Scientist: The target is the cell division protein ZapA from Runella: MESKKRRPPINITIGNKSFELRTSSEFEEELIRKAAKLVTEQIEYRMTNKKGEVNLEEILSMVCLDATVARLKGDYDLRILKEDVFKNLDTIQNNFQSTT

The starting binder is a nanobody: QVQLVESGGGLVQAGGSLRLSCAASGFTDGIYVMAWFRRAPGKEREFVAAIYWRGGETYYADSVKGRFTISRDHAKNTVSLQMNSLRPEDTAVYYCAASPIVLIRVNDPDEYQFWGQGTRVTVSA

Folding the sequences together gives this model.
């Protein structure tokens, strides 16, 4: 019954291209708008500061590489944080066990 | 856009300490690297220190290593530079810089898109 009610689509611009996208939440929409802005800004920065003849395909490849490295660094940082938390919890648990 | 504002500069005697601060405002979600550079009179801009915003990895120029500490405060959107054991050769205008790009040479000023106006540090003998 309720499954037919949908969020309206949003219009996103990346560089000089426009896209119509559907989103599942306000949080997803916010992320997409921020990502589109960041991608567009990096493209414009690289176009302005390019050395020699660098075409759009090469610039987009570097933008994708940089964004993927940023994601992988975020994944790594999260894993290290989780490991530190679990190590501290294990220390607390072991102390209780040793007093039994 | 991102705006950067430095503070905390001043006059200090050699051997003293000073703490600089850089506040970021505007669209800051995309900042990945923040750095301090300095320019002494008649000299080129020199790298001092950098920090990756999320992971906290730090980098220092050899001339300041062990004396200066860069740090970040996510709640305040600020980066700080604690400067200890100051020397007259540390006298310069100190600039805060930021990059929305992760893959950069952190010691190259051309890699940074956003710059503050600078804060003056004078170290007297």
């Amino acid at each position: 019954m309720e499954s037919k009610k949908r969020r309206p689509p949003i219009n996103i611009t990346i560089g000089n291209k426009s896209f119509e996208l559907r989103t599942s939440s306000e949080f997803e929409e916010e992320l997409i708008r921020k990502a589109a802005k960041l991608v567009t800004e990096q493209i414009e920065y690289r176009m302005t500061n390019k050395k020699g003849e660098v075409n759009l395909e090469e610039i987009l490849s570097m933008v994708c590489l940089d964004a993927t490295v940023a994601r992988l660094k975020g994944d790594y940082d999260l894993r290290i944080l989780k490991e530190d938390v679990f190590k501290n919890l294990d220390t607390i648990q072991n102390n209780f066990q040793s007093t039994t | 856009q991102v705006q950067l504002v430095e503070s905390g500069g001043g006059l200090v005697q050699a051997g003293g300490s000073l703490r600089l601060s850089c506040a970021a405002s505007g669209f800051t979600d995309g900042i990945y690297v923040m750095a301090w550079f300095r320019r002494a009179p008649g000299k080129e801009r020199e790298f001092v220190a950098a920090i990756y915003w999320r992971g906290g990895e730090t980098y220092y120029a050899d001339s300041v290593k062990g004396r200066f500490t860069i740090s970040r405060d996510h709640a305040k959107n600020t980066v700080s530079l604690q400067m200890n054991s100051l020397r007259p050769e540390d006298t310069a205008v100190y600039y805060c810089a930021a990059s929305p790009i992760v893959l950069i040479r952190v010691n190259d000023p051309d890699e940074y898109q956003f710059w503050g106006q600078g804060t003056r540090v004078t170290v007297s003998a």

Where do they meet?

Colleague: On a helical surface of ZapA. In the nanobody's CDR1 loop, Phe27 and Asp29 lie around target Lys34, and Tyr32 meets target Ala70. CDR2 reaches target Lys73, while CDR3 covers target Gln42, Tyr45 and the stretch from Leu65 to Lys73. Numbering is sequential along each chain, with no antibody scheme. All structures and outcomes here are computed, not measured, and real binding may differ.

Scientist: The starting design is our baseline. Its Asp29 forms a salt bridge with target Lys34. For predicted binding, is p.Asp29Ser an upgrade or a downgrade?

Colleague: Neither; a sideways move, so the baseline stays. The variant's pose is uncertain, but serine carries no charge, which suggests the salt bridge is dispensable.

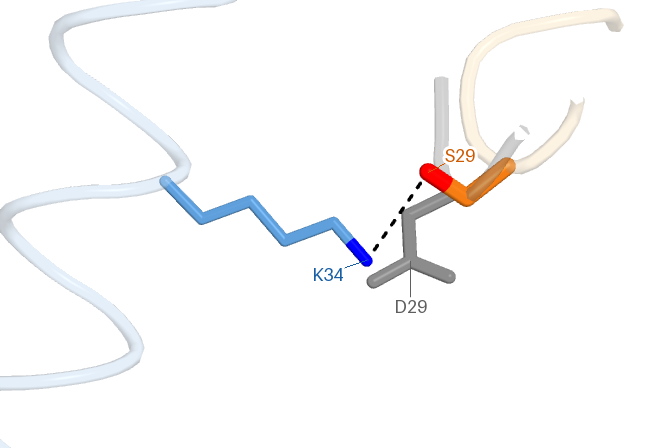
The p.Asp29Ser substitution, with the old side chain gray, the new one orange and target Lys34 blue. Here and below, any dashes link polar atoms that lie close in one sampled model; some don't hold up in repeat predictions, and the text doesn't count them.

Scientist: Binder Tyr112, in CDR3, only grazes target Tyr45. Is p.Tyr112Arg worth synthesizing if my goal is tighter binding?

Colleague: No, it is predicted to bind worse. No reliable pose emerges, and so light a contact hardly explains the loss. The ring may help support the loop.

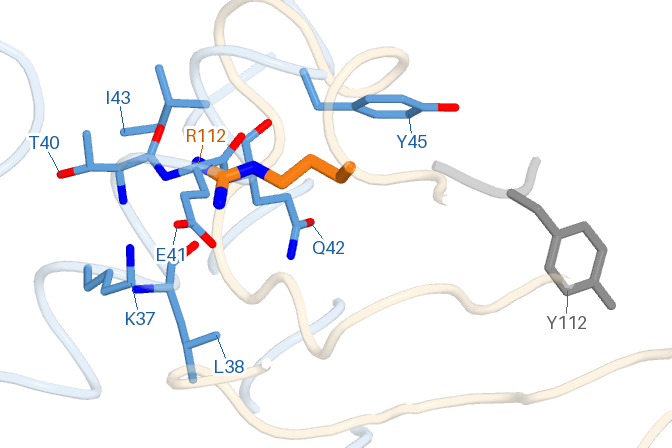
The p.Tyr112Arg variant laid onto the baseline pose, with target residues including Glu41, Gln42 and Tyr45.

Scientist: Arg105 in CDR3 sits near target Lys51, another positive charge. Is p.Arg105Gly expected to enhance or reduce affinity?

Colleague: It is expected to reduce it, and the variant cannot be placed with confidence. Glycine may loosen the loop enough to outweigh any relief from repulsion.

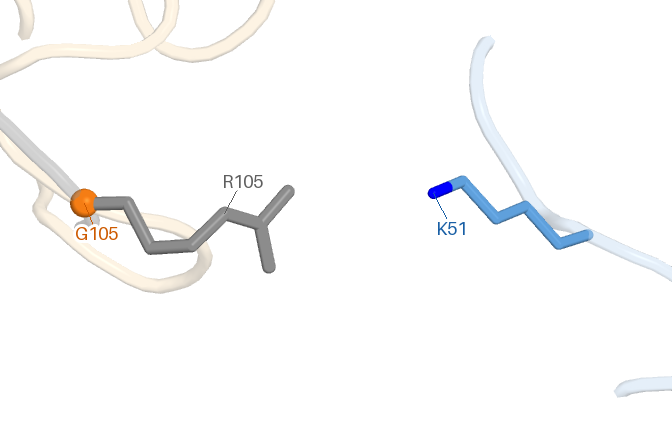
The p.Arg105Gly variant laid onto the baseline pose, with target Lys51.

Scientist: Gly55 in CDR2 brushes target Asp77. Tell me plainly whether p.Gly55Asn helps or harms predicted binding.

Colleague: Neither, really. Asparagine makes the same marginal contact, so it probably adds little. Elsewhere, binder Phe27 loses its packing against target Lys37 and Leu38. Glycine stays.

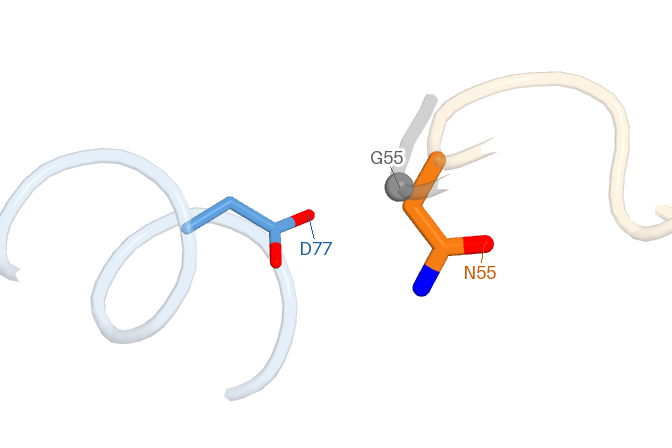
The p.Gly55Asn substitution beside target Asp77.

Scientist: Binder Asp29 pairs with target Lys34, and Gln113 in CDR3 rests against target Tyr45. Is p.Asp29Trp with p.Gln113Val an upgrade or a downgrade?

Colleague: A predicted downgrade, with no dependable pose. Since serine is tolerated at 29, the lost salt bridge is an unlikely cause. Tryptophan's bulk or the loss of glutamine could be responsible.

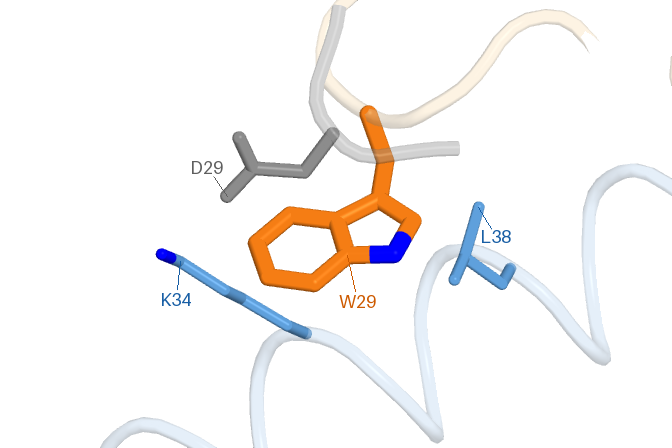
The p.Asp29Trp substitution with target Lys34 and Leu38.

Scientist: Val102 in CDR3 lies against target Ala70 and Lys73, and its backbone hydrogen-bonds to target Asp66. Is p.Val102Ala worth synthesizing?

Colleague: No, weaker binding is expected. The new contacts are uncertain, but alanine is probably too small to cover that patch of helix.

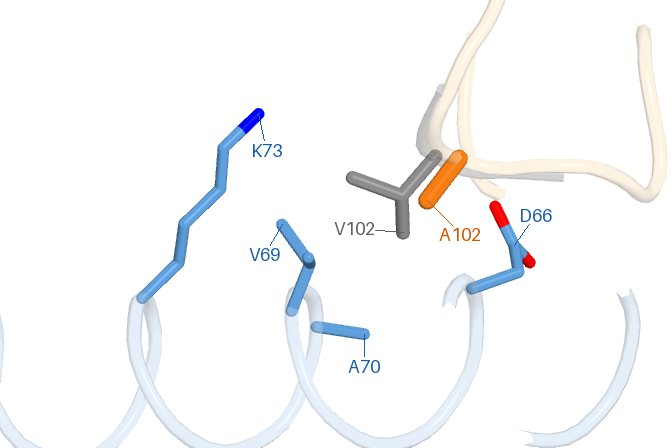
The p.Val102Ala substitution with target Asp66, Val69, Ala70 and Lys73.

Scientist: Binder Leu103 nestles against target Leu65 and Val69, also with a backbone hydrogen bond to Asp66. Is p.Leu103Asn expected to be affinity-enhancing or affinity-reducing?

Colleague: Expected to be reducing, and no trustworthy pose results. Asparagine is roughly similar in shape but polar, so it likely suits these hydrophobic neighbors poorly.

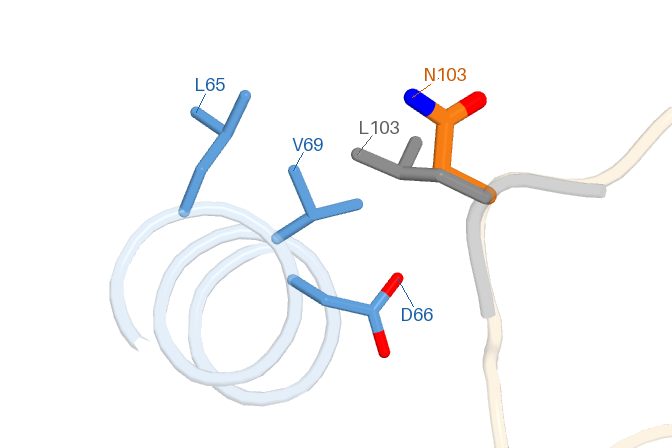
The p.Leu103Asn substitution with target Leu65, Asp66 and Val69.

Scientist: Glu57 in CDR2 makes a salt bridge to target Lys73 but sits near the negative target Asp77. Does p.Glu57Asp help or harm?

Colleague: Neither, in the prediction, so glutamate stays. The geometry is unresolved, though keeping the charge may preserve a similar balance of attraction and repulsion.

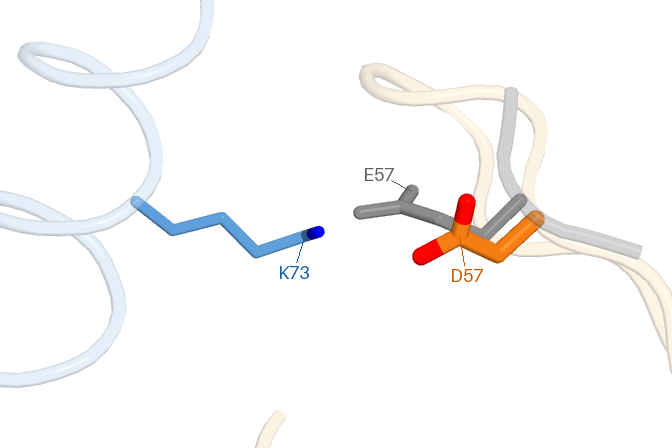
The p.Glu57Asp substitution beside target Lys73.

Scientist: Glu111 in CDR3 has only glancing contact with target Tyr45. Is p.Glu111Leu an upgrade or a downgrade?

Colleague: A computed downgrade. The variant has no reliable placement, and the old contact doesn't explain why.

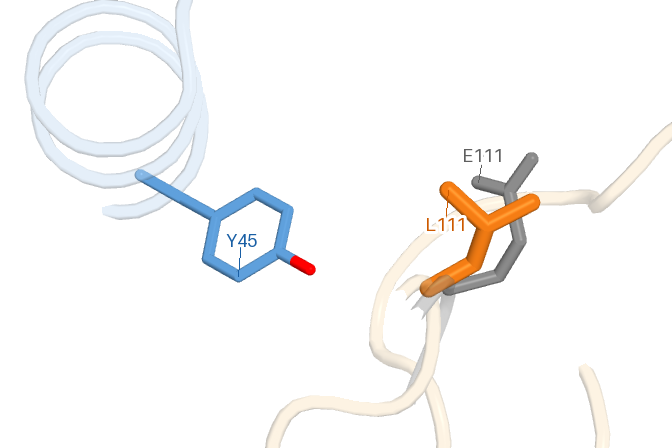
The p.Glu111Leu variant laid onto the baseline pose, with target Tyr45.

Scientist: At that same position near target Tyr45, is the polar p.Glu111Asn worth synthesizing?

Colleague: No, it is predicted to bind worse, again without a clear pose. Both replacements remove a negative charge, so that charge may matter, perhaps to the loop's own shape.

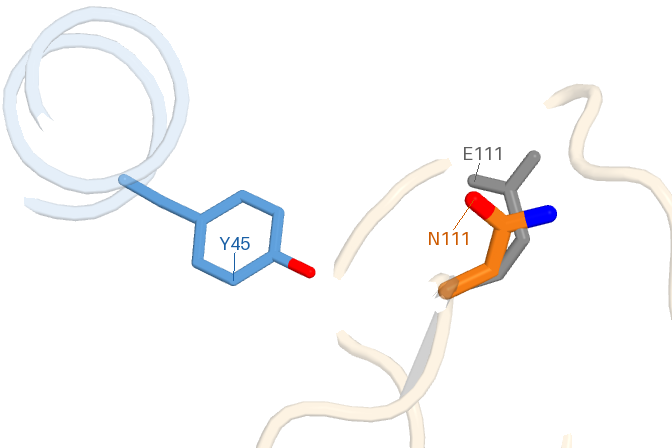
The p.Glu111Asn variant laid onto the baseline pose, with target Tyr45.

Scientist: In CDR3, Pro100 skims target Gln42 and Asp66, while Ile101 leans on target Gln42 and Tyr45. Is p.Pro100Tyr with p.Ile101Lys expected to enhance or reduce affinity?

Colleague: It is expected to enhance it, and this variant becomes the baseline. Tyr100 lies against target Leu38 and Glu41 and hydrogen-bonds to the latter. Lys101 gives up isoleucine's packing and approaches the like-charged target Arg46. The ring's contacts may outweigh that cost, but this variant doesn't separate the two substitutions.

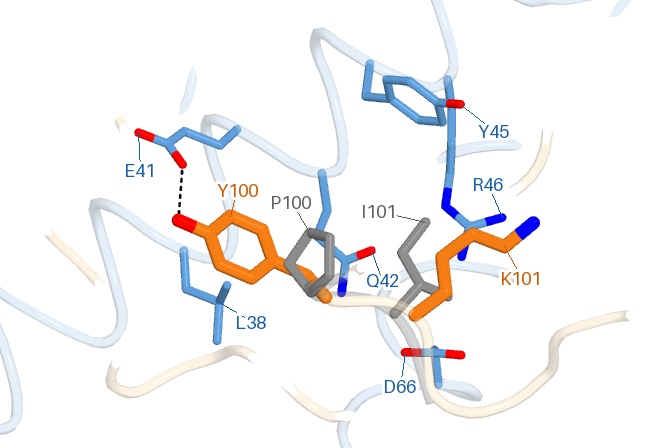
The p.Pro100Tyr and p.Ile101Lys substitutions with target Leu38, Glu41, Gln42, Tyr45, Arg46 and Asp66.

Scientist: Binder Tyr32 now just brushes target Ala70, and binder Leu103 still contacts target Leu65, Asp66 and Val69. Tell me plainly whether p.Tyr32Met with p.Leu103Tyr helps or harms.

Colleague: It harms predicted binding badly and leaves no credible pose. Tyrosine may be too large or polar for leucine's place, although methionine could share the blame.

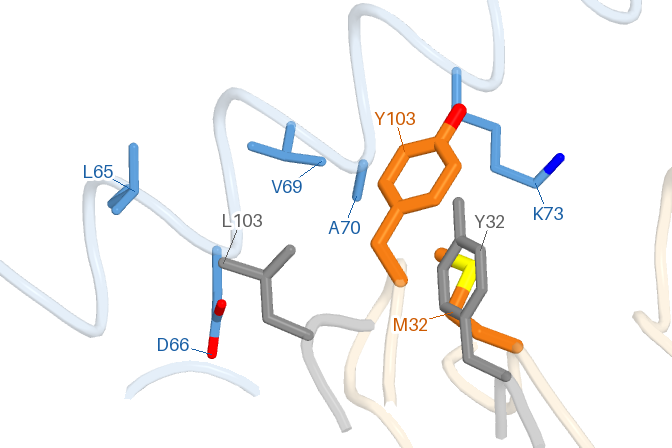
The p.Tyr32Met and p.Leu103Tyr substitutions with target Leu65, Asp66, Val69, Ala70 and Lys73.

Scientist: In this baseline, Val102 sits against target Asp66, Ala70 and Lys73. Is p.Val102Phe an upgrade or a downgrade?

Colleague: A predicted upgrade, and it is carried forward. Phenylalanine keeps the backbone bond to target Asp66 and the contacts with Ala70 and Lys73, while trading packing against Asp66 for Val69. Together with the alanine result, this suggests the patch rewards a larger hydrophobic side chain.

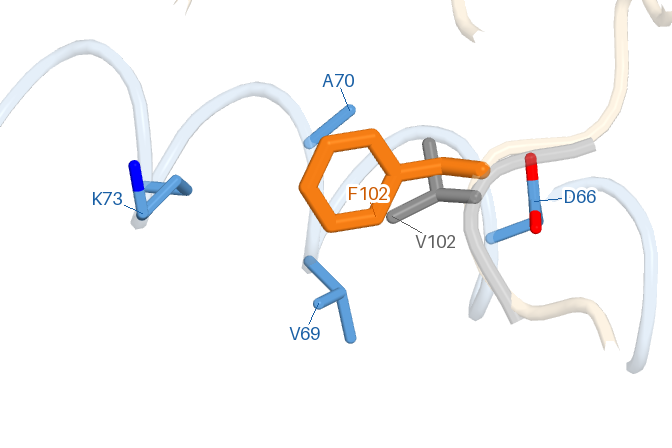
The p.Val102Phe substitution with target Asp66, Val69, Ala70 and Lys73.

Scientist: With that change, binder Tyr32 rests against target Ala70 again. Is p.Tyr32Gln worth synthesizing for tighter binding?

Colleague: Yes, the prediction says it likely is, and it joins the baseline. Glutamine hardly reaches target Ala70, so the contacts don't explain the gain. Possibly a slimmer side chain leaves room for binder Phe102, which uses the same patch.

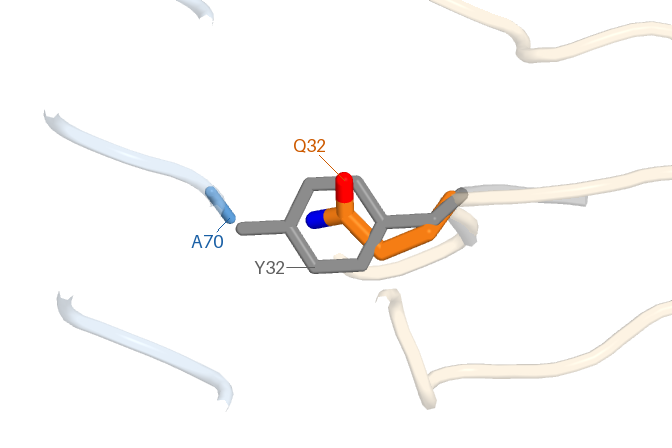
The p.Tyr32Gln substitution beside target Ala70.

Scientist: Binder Phe102 covers target Val69, Ala70 and Lys73. Is p.Phe102Tyr expected to be affinity-enhancing or affinity-reducing?

Colleague: Expected to be neither, so phenylalanine stays. Tyrosine keeps the same contacts, suggesting the ring is what counts. Hydrogen bonds appear from binder Arg54 to the backbone of target Ala70, and from the backbone of binder Tyr100 to target Gln42, without evident benefit.

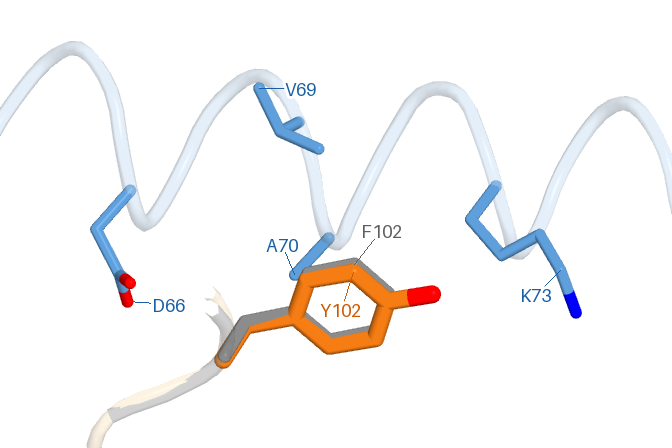
The p.Phe102Tyr substitution with target Asp66, Val69, Ala70 and Lys73.

Scientist: Binder Tyr100 lies on target Leu38 and Glu41, with a hydrogen bond to the glutamate. Does p.Tyr100Phe help or harm?

Colleague: Neither, really; modelled binding is about the same, and tyrosine stays. Phenylalanine keeps the packing without the hydrogen bond, so the hydroxyl seems to contribute little.

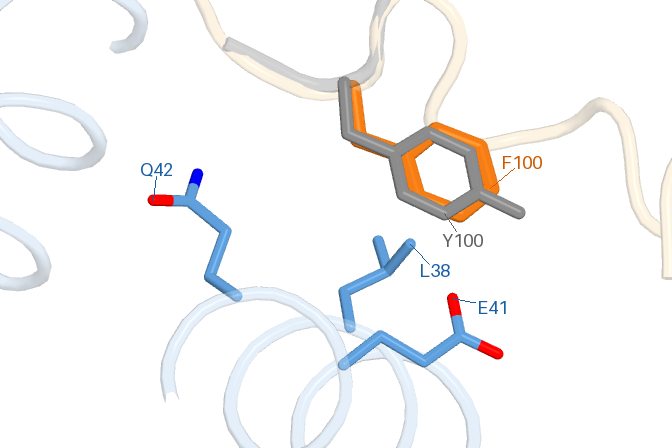
The p.Tyr100Phe substitution with target Leu38, Glu41 and Gln42.

Scientist: For that same tyrosine on target Leu38 and Glu41, is p.Tyr100Gln an upgrade or a downgrade?

Colleague: A large predicted downgrade, with the placement left in doubt. Glutamine can form hydrogen bonds but lacks a broad, flat face, which again points to ring packing.

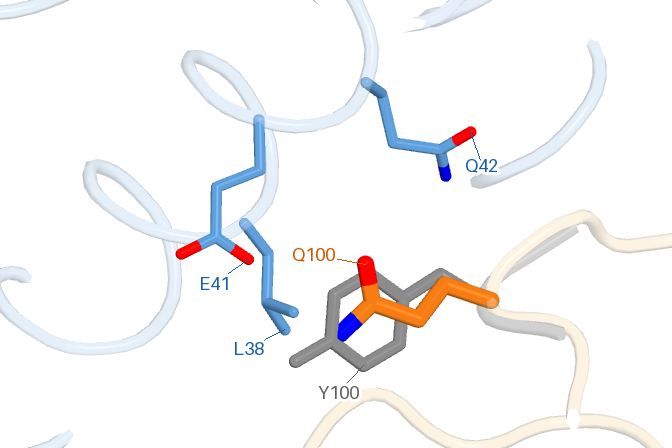
The p.Tyr100Gln variant laid onto the baseline pose, with target Leu38, Glu41 and Gln42.

Scientist: Binder Phe27 lies across target Lys34, Lys37 and Leu38, and binder Gln32 grazes target Ala70. Is p.Phe27Glu with p.Gln32Tyr worth synthesizing?

Colleague: No, it is predicted to bind far worse. Glu27 keeps contact with target Lys37 and forms a salt bridge to it, but loses the other packing and sits near the negative target Glu41. Tyr32 settles back on target Ala70, undoing a favorable substitution. Both changes plausibly contribute.

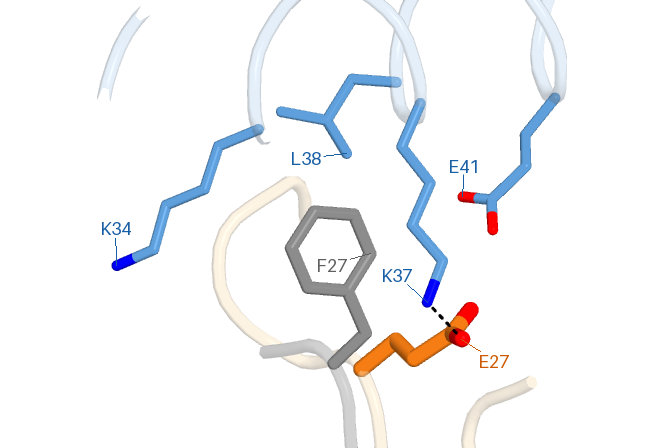
The p.Phe27Glu substitution with target Lys34, Lys37, Leu38 and Glu41.

Scientist: Binder Tyr100 contacts target Leu38 and Glu41, while binder Lys101 is near target Arg46. Is p.Tyr100Glu with p.Lys101Phe expected to enhance or reduce affinity?

Colleague: It is expected to do neither, and the baseline holds. Glu100 loses the ring's contacts and faces a like charge in target Glu41, while Phe101 gains packing against target Gln42, Tyr45 and Arg46. A loss and a gain may be cancelling, though neither substitution appears alone.

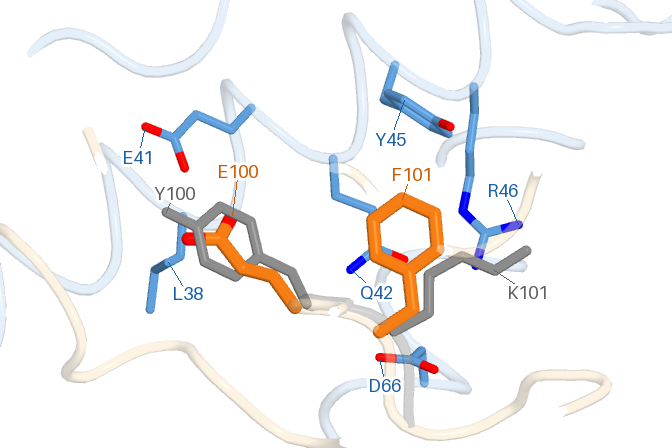
The p.Tyr100Glu and p.Lys101Phe substitutions with target Leu38, Glu41, Gln42, Tyr45, Arg46 and Asp66.

Scientist: Which design comes out best overall?

Colleague: The one carrying p.Tyr32Gln, p.Pro100Tyr, p.Ile101Lys and p.Val102Phe. Its predicted binding is far better than the starting design's, with moderate confidence in the modelled interface. Its sequence is: QVQLVESGGGLVQAGGSLRLSCAASGFTDGIQVMAWFRRAPGKEREFVAAIYWRGGETYYADSVKGRFTISRDHAKNTVSLQMNSLRPEDTAVYYCAASYKFLIRVNDPDEYQFWGQGTRVTVSA

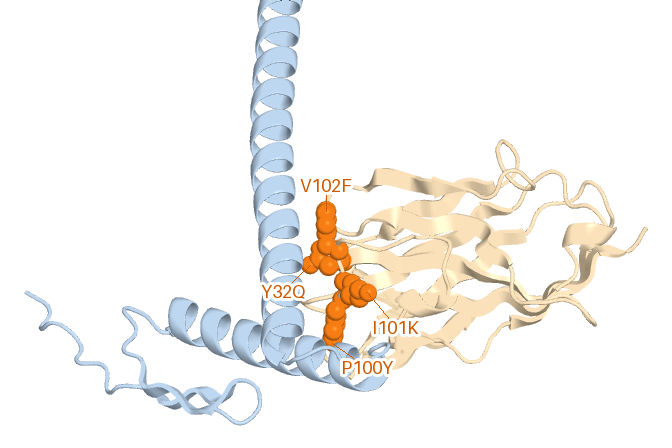
The whole final complex, with ZapA pale blue, the nanobody pale orange and the side chains that differ from the start as orange spheres.

Scientist: So what does this target want from a binder?

Colleague: The predictions favor hydrophobic packing along its helices, chiefly from CDR3. That means tyrosine or phenylalanine at binder position 100, against target Leu38 and Glu41, and either ring at 102, over target Val69, Ala70 and Lys73. Leucine suits 103, against target Leu65 and Val69, with the backbones of 102 and 103 bonding to target Asp66. Lysine at 101 has no demonstrated merit of its own, and phenylalanine there may offer another place to pack. In CDR1, the predictions favor glutamine over tyrosine at 32 and, less certainly, keeping Phe27.

They disfavor shrinking binder position 102, putting a polar amide at 100 or 103, and the replacements tried at Arg105, Glu111 and Tyr112, even though those residues make little contact. Individual salt bridges and side-chain hydrogen bonds appear to count for less here than well-placed nonpolar surface.